The starting design is an antibody Fv modelled against a (2Fe-2S)-binding protein from Pseudomonadota. Every structure here is a prediction, and each effect on binding is calculated rather than measured.

Target sequence: MSYVTLCKAKNIMEGELAAFSIDGDDVMLVWPDGGEMKAFQGTCPHQKVPLWSTFNGRIITCQFHNWVFDGRTGKGLSPTGCELKEYPLRIEDGMVQVQLQP

Starting Fv: VH: QVQLVQSGAEVKKPGASVKVSCRASGYTFIKFFISWVRQAPGQGLEWMGWIEPYYGKTDYSQKLQGRVTMTTDTSTNTVYMELRTLQSDDTAVYYCARDNPGDYPIYEDAGLDVWGQGTTVTVSS VL: DVVMTQSPLSLPVTLGQPASISCRSSQSVQRDRGRAYLNWFQQGPGQSPRRLIYKADIEASGVPDRFSGSGSGTDFTLKISRVEAEDVGVYYCMQDLQKPRTFGGGTKVEIK

Predicted structure:
């Protein structure tokens, strides 16, 4: 159950989304307004390509599809019928780390 | 290691077209955008546009809209930039660079982080 | 388009001394409650540009720690704490928040 380091914690702020590519996997760090930072899959649920998304502090929007996800939960908002996998996240020694495999 | 290698220098007459290639290596090509930036002799940098290599989506500067076309070949990890109806003020060094364009959150710290060596295009009578 | 204005246009410097470059945008390049999307690049003579700073104050990988960025809203500064010979070249700011992204006109740094 190993954690991998994504970035310095100071490099992301509330209201931001940042994407990372690690060994063929994509991970999005998402920090919703008034919430806590979470890590979601950054790969499209269907096509194995990056999910190039924008974030307005509440809603994750895919730029190339009409898919919309809740920034707090990763769940699709109607009519989006899929959800983003969430990864365990920790901050240790000022570094954001995620567990991609249990 | 991440590398962008561009095609060689070109000399063109006014009214012609030029097509510059940019071959990527050392990373997963479809995961990042490629921007093109040009620099006229003794001048600053001018952003021309970007291409996203998986869907082929592009966004061009309004100044160049209608004269520029960017395409990709994912089988060779190569981006092409074609500039048509060349004039003398298109004389410049043309750079490709790996990118996360400004409409996206920064994708890692990859925004214009790796640049090609540049391609000199000279437009003269 | 957001106009990026740099000053000075030319900056003669003395080795080992600090240097400072200013960049001003014609409108805010900072998100509410968030970061300014302001980048700094250095282009050595005959070289491709290289990125020094992104998001106004984050040093890019491999950049010496004598470079630092600061500022917010419309006013930004790049500082070199002690100028070295390899720091010569032209420095550009770029905003990355508003379409289209735009560069400053450049500041030429040269040794006195």
């Amino acid at each position: 159950m190993s954690y991998v380091t994504l970035c310095k914690a100071k490099n992301i702020m509330e209201g931001e989304l940042a994407a990372f590519s690690i060994d063929g996997d994509d991970v999005m760090l998402v920090w919703p307004d008034g919430g806590e930072m979470k890590a979601f899959q950054g790969t499209c649920p269907h096509q194995k390509v990056p999910l190039w998304s924008t974030f307005n502090g509440r809603i994750i929007t895919c730029q190339f599809h009409n898919w919309v996800f809740d920034g707090r939960t990763g769940k699709g908002l109607s009519p989006t019928g899929c959800e983003l996998k969430e990864y365990p996240l920790r901050i240790e020694d000022g570094m954001v780390q995620v567990q991609l495999q249990p | 290691q991440v590398q962008l290698v561009q095609s060689g220098a070109e000399v063109k007459k006014p009214g012609a077209s030029v097509k510059v290639s940019c071959r990527a290596s050392g990373y997963t090509f479809i995961k990042f955008f490629i921007s093109w930036v040009r620099q006229a002799p003794g001048q600053g940098l001018e952003w021309m546009g970007w291409i996203e290599p998986y869907y082929g989506k592009t966004d061009y500067s309004q100044k160049l809209q209608g004269r520029v076309t960017m395409t990709t070949d994912t089988s060779t990890n190569t981006v092409y930039m074609e500039l048509r109806t060349l004039q003398s003020d298109d004389t410049a060094v043309y750079y490709c660079a790996r990118d996360n364009p400004g409409d996206y959150p920064i994708y890692e710290d990859a925004g214009l982080d790796v640049w090609g060596q540049g391609t000199t295009v000279t437009v003269s009578s | 388009d957001v106009v990026m204005t740099q000053s000075p246009l030319s900056l003669p410097v003395t080795l080992g001394q600090p240097a400072s470059i200013s960049c001003r945008s014609s409108q805010s390049v900072q998100r509410d409650r968030g970061r300014a999307y302001l980048n700094w690049f250095q282009q050595g003579p005959g070289q491709s540009p290289r990125r020094l700073i992104y998001k106004a104050d984050i040093e890019a990988s491999g950049v010496p720690d004598r470079f630092s960025g600061s500022g917010s809203g419309t006013d930004f500064t790049l500082k070199i704490s002690r100028v070295e010979a390899e720091d010569v070249g032209v420095y550009y700011c770029m905003q990355d928040l508003q379409k289209p992204r735009t560069f400053g006109g450049g500041t030429k740094v040269e040794i006195k």

Numbering is sequential along each chain. Binder residues are marked HC (heavy chain) or LC (light chain), and unmarked residues belong to the target. HC F33, CDR-H2 and HC Y104 gather around the target's W52 and F64. HC Y107 and HC E108 lie along the strand holding A19 and F20. HC K31 forms a salt bridge with D26, and LC R35 forms another with E16. Each mutant is compared with the template, the best design so far, which at first is the starting Fv.

HC Y107->E / LC Y37->R changes a tyrosine that rests on A19 and hydrogen-bonds to D26, along with one that has no stable target contact. The predicted effect is negative. The mutant cannot be placed reliably on the target. Glutamate would bring a negative charge close to D26, a plausible cause, though the two mutations are not separated.

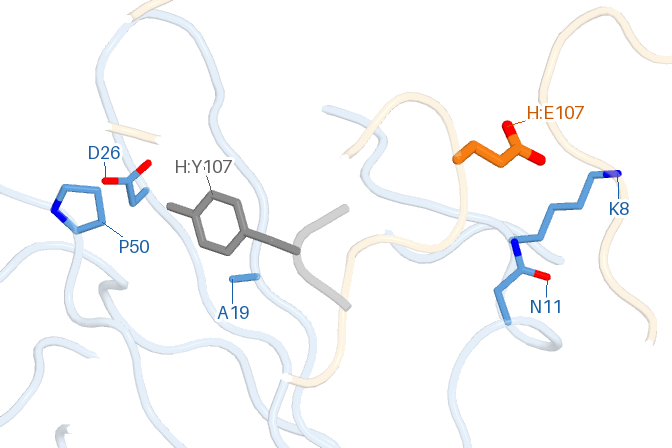
HC Y107->E laid onto the template's pose with A19, D26 and P50, showing the old side chain in gray, the new one in orange and target residues in blue. In every panel, a dashed line is a polar contact in that particular model; the text counts only contacts that most of the models share.

HC F33->Y / HC Y55->W enlarges two rings that both lie against W52 and F64; HC Y55 also touches H65 and hydrogen-bonds to Q47. This mutant scores below the template, and its pose is uncertain. The aromatic cluster may have little room for an extra hydroxyl or a larger ring.

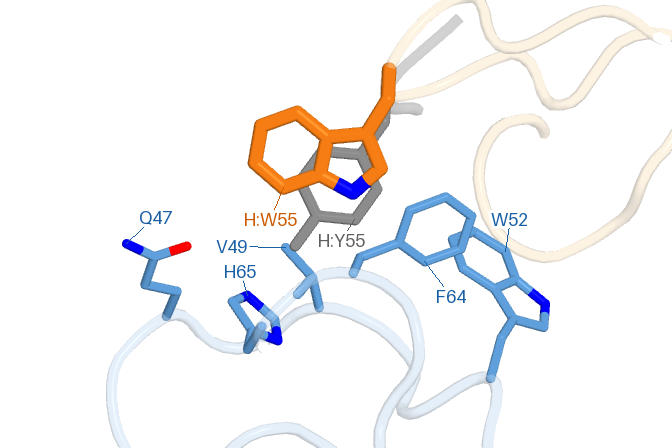
HC Y55->W with Q47, W52, F64 and H65.

LC Y54->R alters a framework residue with no lasting hold on the target. The score is essentially unchanged. The arginine only grazes N11, while HC Y55 loses its contacts with Q47 and H65. The position seems too peripheral for the new charge to matter.

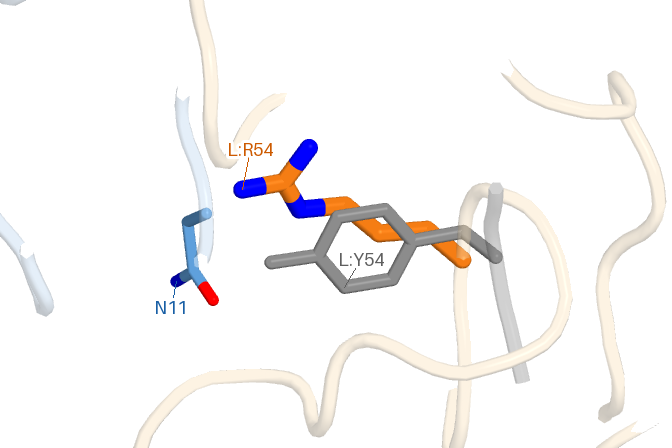
LC Y54->R with N11.

HC Y55->R / HC Y107->P replaces the tyrosine beside W52 and F64 and the one bonded to D26. The predicted effect is negative, and no dependable pose emerges. Arginine puts a charge into an aromatic patch, while proline cannot donate a hydrogen bond and restricts the loop. Either could be responsible.

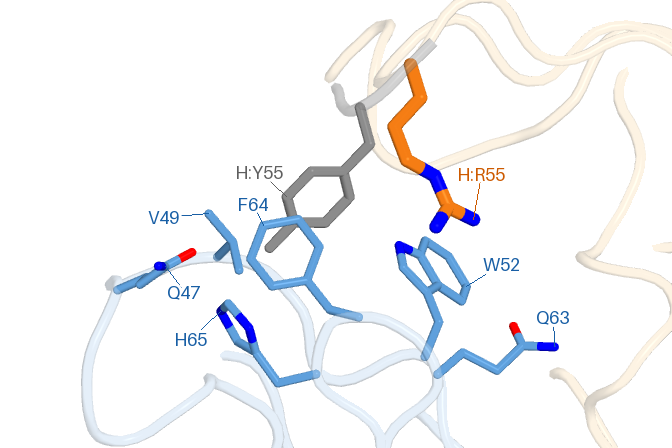
HC Y55->R with Q47, W52, F64 and H65.

HC E108->A trims a residue that touches F20 and pairs its backbone with that of A19. The mutant scores about level with the template. Alanine still reaches F20, although the backbone bond disappears, as do the contacts of HC F33 with F64 and HC Y55 with H65. The glutamate's charge appears dispensable.

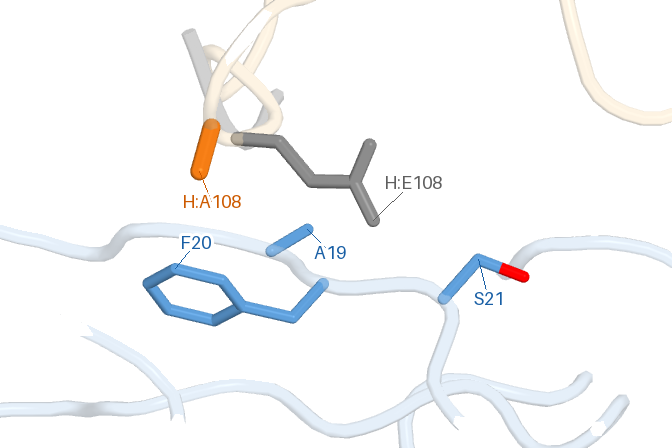
HC E108->A with A19, F20 and S21.

HC Y104->E / LC R35->E puts acids at two interface positions. The tyrosine lies against W52, Q63 and F64. The arginine pairs with E16, touches M13 and hydrogen-bonds to the N11 backbone. The predicted effect is strongly negative, with no trustworthy pose. Both are plausible causes, since one swaps a ring for a charge among aromatics and the other sets an acid opposite E16.

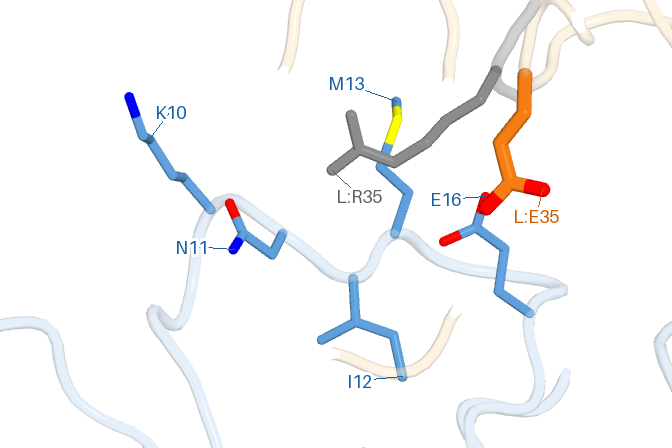
LC R35->E laid onto the template's pose, with N11, M13 and E16.

LC R35->D changes only the arginine that meets N11, M13 and E16. It scores far below the template, and its position on the target is unresolved. This mutation is enough by itself for a large loss, probably because aspartate is short, cannot donate the bond to N11 and repels E16.

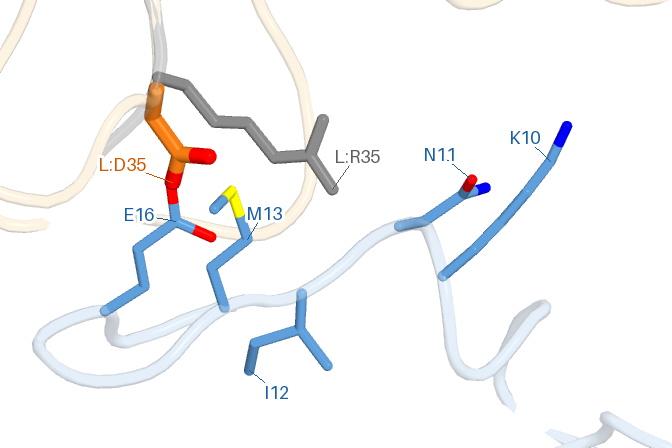
LC R35->D laid onto the template's pose, with N11, M13 and E16.

HC E52->Q / HC E108->N turns two acids into amides, the first lying against W52 and F64, the second against A19 and F20. The predicted effect is positive, and this mutant becomes the template. HC Q52 keeps only W52, and HC N108 just brushes the strand. Elsewhere, HC Y55 gains V49, HC Y107 gains P50 and LC R33 bonds to the N56 backbone, while LC R35 loses its salt bridge. A neutral residue may be easier to bury beside W52, but neither mutation can be credited alone.

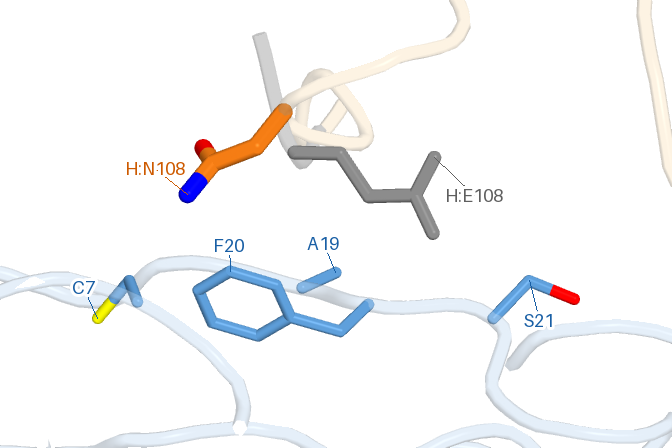
HC E108->N with A19, F20 and S21.

HC Y55->D / LC R33->I targets two well-connected residues. In this template the tyrosine touches V49, W52 and F64 and hydrogen-bonds to H65, and the arginine pairs with D33 and bonds to the N56 backbone. The mutant falls far below the template and has no reliable pose. Aspartate is a poor match for a hydrophobic patch and isoleucine cannot form a salt bridge, so both may contribute.

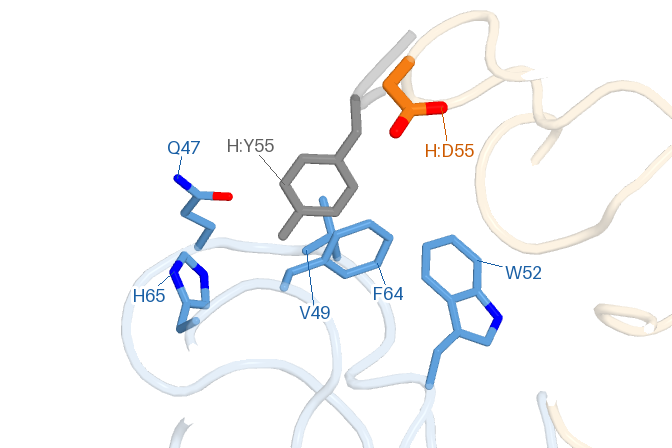
HC Y55->D with V49, W52, F64 and H65.

HC I106->N / HC A110->N changes two CDR-H3 residues, one in marginal contact with A19 and the other with no consistent contact. It scores above the template and replaces it. HC N106 now meets L17 and S53, and both it and HC N108 make backbone hydrogen bonds with A19. HC F32 gains S21, while HC F33 loses F64. The loop seems to sit better along the strand. HC N110 makes no regular contact, but it could help by shaping the loop.

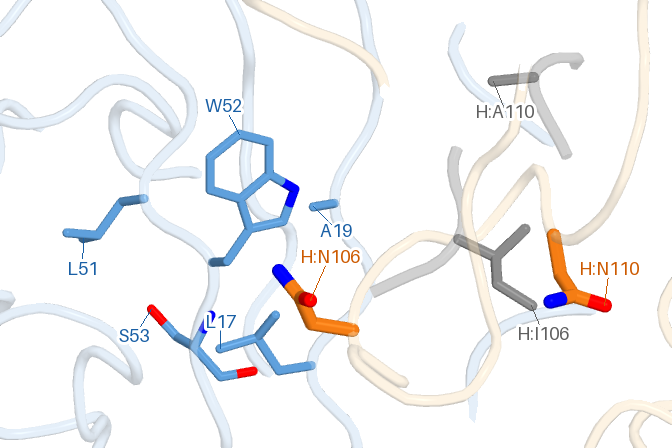
HC I106->N / HC A110->N with L17, A19 and S53, the old binder laid onto the new pose.

HC Q52->T / LC R35->W replaces the glutamine against W52 and the arginine, whose contact in this template is its bond to the N11 backbone. The predicted effect is strongly negative. Threonine touches F64 instead of W52, and tryptophan lies against N11, I12 and E16, hydrogen-bonding to E16. Three HC contacts are lost: HC F32 with S21, HC Y55 with Q47 and HC Y107 with P50. The tryptophan's new contacts evidently do not compensate for a looser HC fit, the loss of a positive charge near E16, or both.

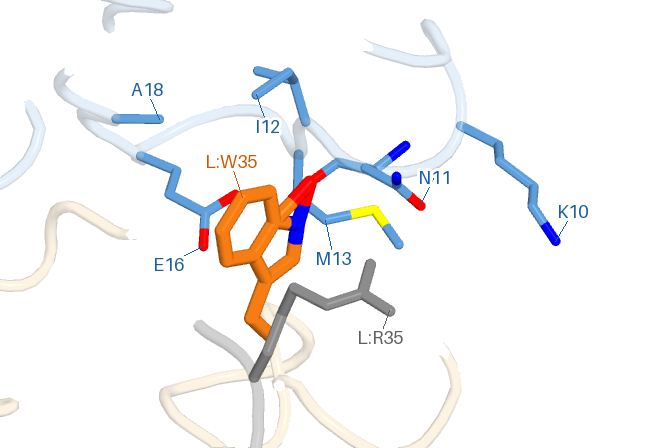
LC R35->W with N11, I12 and E16.

HC Y55->L changes the ring that touches V49, W52, F64 and H65 and currently hydrogen-bonds to Q47. The mutant scores below the template. Leucine keeps only F64, although neighbouring HC Y54 picks up the Q47 bond and a contact with W52. Hydrophobicity alone seems insufficient at this position, where tyrosine offers both a broad flat face and a hydroxyl.

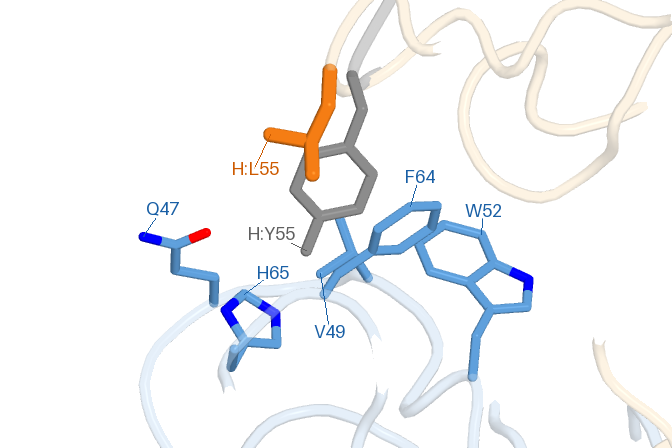
HC Y55->L with Q47, V49, W52, F64 and H65.

LC R33->Q / LC E59->R exchanges the arginine paired with D33 and a glutamate that does not engage the target. The predicted effect is negative and large. Neither new residue holds a contact, and HC Y107 loses its bond to D26. The bond to Q47 passes from HC Y55 to HC Y54. The missing D33 salt bridge is the likeliest cause, though an effect of LC R59 cannot be excluded.

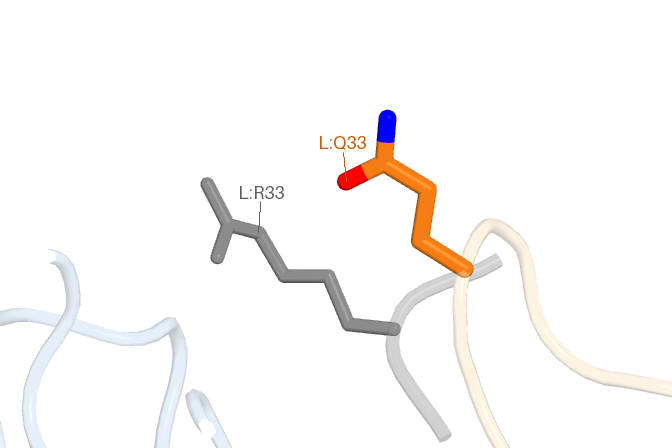
LC R33->Q with the old binder laid onto the new pose and no target residue near enough to draw.

HC Y54->S shortens a side chain that rests against Q47 and V49. This mutant scores far below the template. Serine only skims V49 and W52, and HC F32 loses S21. As this is the sole mutation, the tyrosine clearly matters to the prediction, probably because its ring covers surface that serine cannot reach.

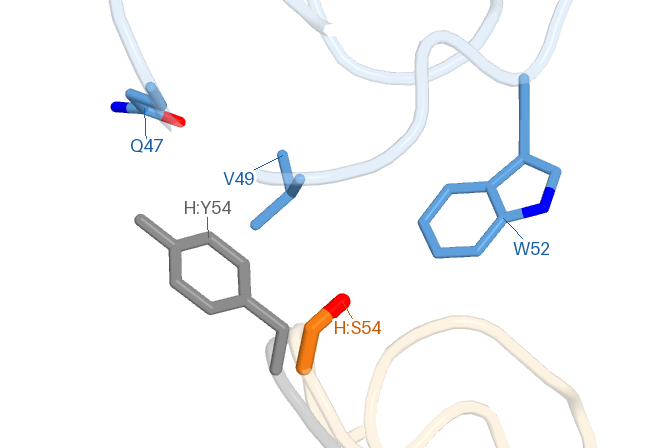
HC Y54->S with Q47, V49 and W52.

LC Q30->L alters a CDR-L1 residue that has no settled contact with the target. The predicted effect is positive, and the mutation is carried forward. Leucine makes no such contact either, but LC R33 gains G15 and HC N106 bonds to the L51 backbone. Direct contacts do not explain the gain, which may come from a shift in the loop.

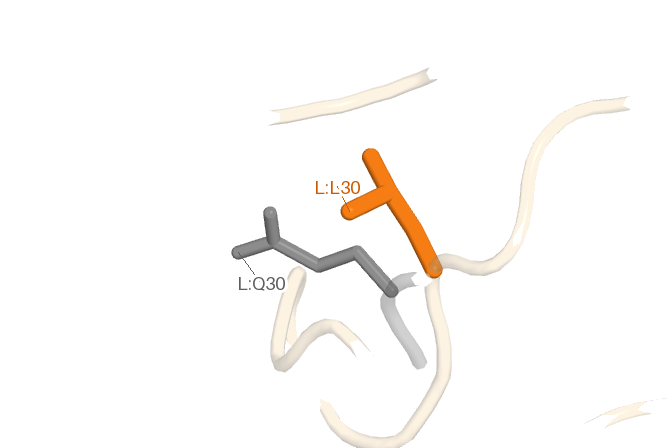
LC Q30->L, with no target residue close enough to show.

HC N106->D / HC N108->M changes the two residues whose backbones bond to A19. The first also touches L17, W52 and S53 and bonds to the L51 and S53 backbones; the second touches F20. Scoring above the template, this mutant takes its place. Both A19 bonds survive. Aspartate keeps W52 and S53 and rests on A19, giving up L17 and L51, while methionine spans A18 and F20. A longer nonpolar side chain plausibly suits that stretch of strand, but the gain belongs to the pair.

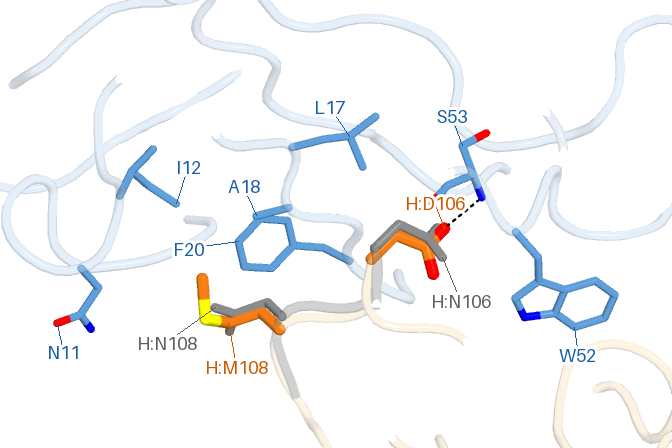
HC N106->D / HC N108->M with L17, A18, F20, W52 and S53.

HC F32->Y / HC Y104->I changes the ring against S21 and the ring against W52, Q63 and F64. The predicted effect is negative. HC Y32 only brushes S21 and W52, and HC I104 is left with a backbone hydrogen bond to Q63. HC D106 and HC Y107 also shed contacts. A branched side chain probably cannot replace a ring against W52 and F64, though the added hydroxyl may share the blame.

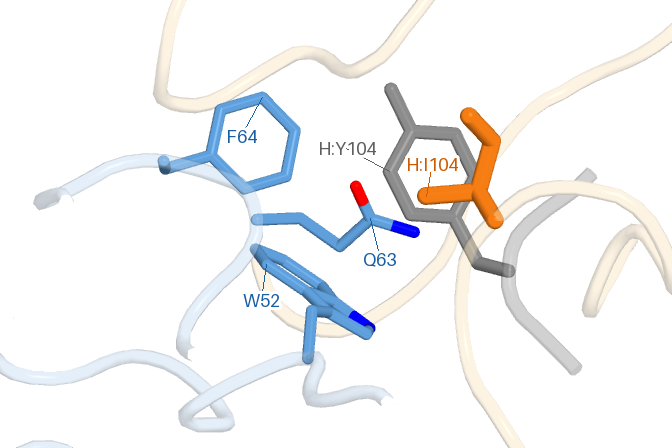
HC Y104->I with W52, Q63 and F64.

The best design overall is the template that took in HC N106->D / HC N108->M. Relative to the starting Fv it carries HC E52->Q / HC I106->D / HC E108->M / HC A110->N / LC Q30->L. It scores far above the start, and its interface is predicted with confidence.

Final Fv: VH: QVQLVQSGAEVKKPGASVKVSCRASGYTFIKFFISWVRQAPGQGLEWMGWIQPYYGKTDYSQKLQGRVTMTTDTSTNTVYMELRTLQSDDTAVYYCARDNPGDYPDYMDNGLDVWGQGTTVTVSS VL: DVVMTQSPLSLPVTLGQPASISCRSSQSVLRDRGRAYLNWFQQGPGQSPRRLIYKADIEASGVPDRFSGSGSGTDFTLKISRVEAEDVGVYYCMQDLQKPRTFGGGTKVEIK

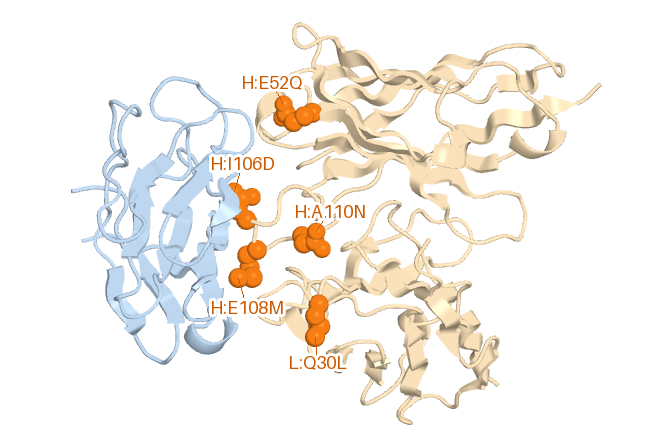
The whole final complex, with the target pale blue, the binder pale orange and side chains that differ from the start as orange spheres.

Against this target, the predictions favor aromatic cover for the patch formed by Q47, V49, W52 and F64. Tyrosines at HC 54 and HC 55 have direct support from single mutations. HC Y104 and HC F33 complete the cluster, with neutral HC Q52 beside W52, though these were changed only in pairs.

Along the A18 to S21 strand, the predictions favor a CDR-H3 that bonds backbone to backbone with A19. The best combination has a short polar residue at HC 106, methionine at HC 108, and HC Y107 reaching to D26. Around the edge, basic side chains meet the target's acids: HC K31 with D26, LC R33 with D33 and LC R35 with E16.

The predictions disfavor an acid at LC 35, serine at HC 54 and leucine at HC 55. On the weaker evidence of paired mutants, they also argue against charges at HC 55 or HC 104, extra bulk in the aromatic cluster, and giving up LC R33 or HC Y107.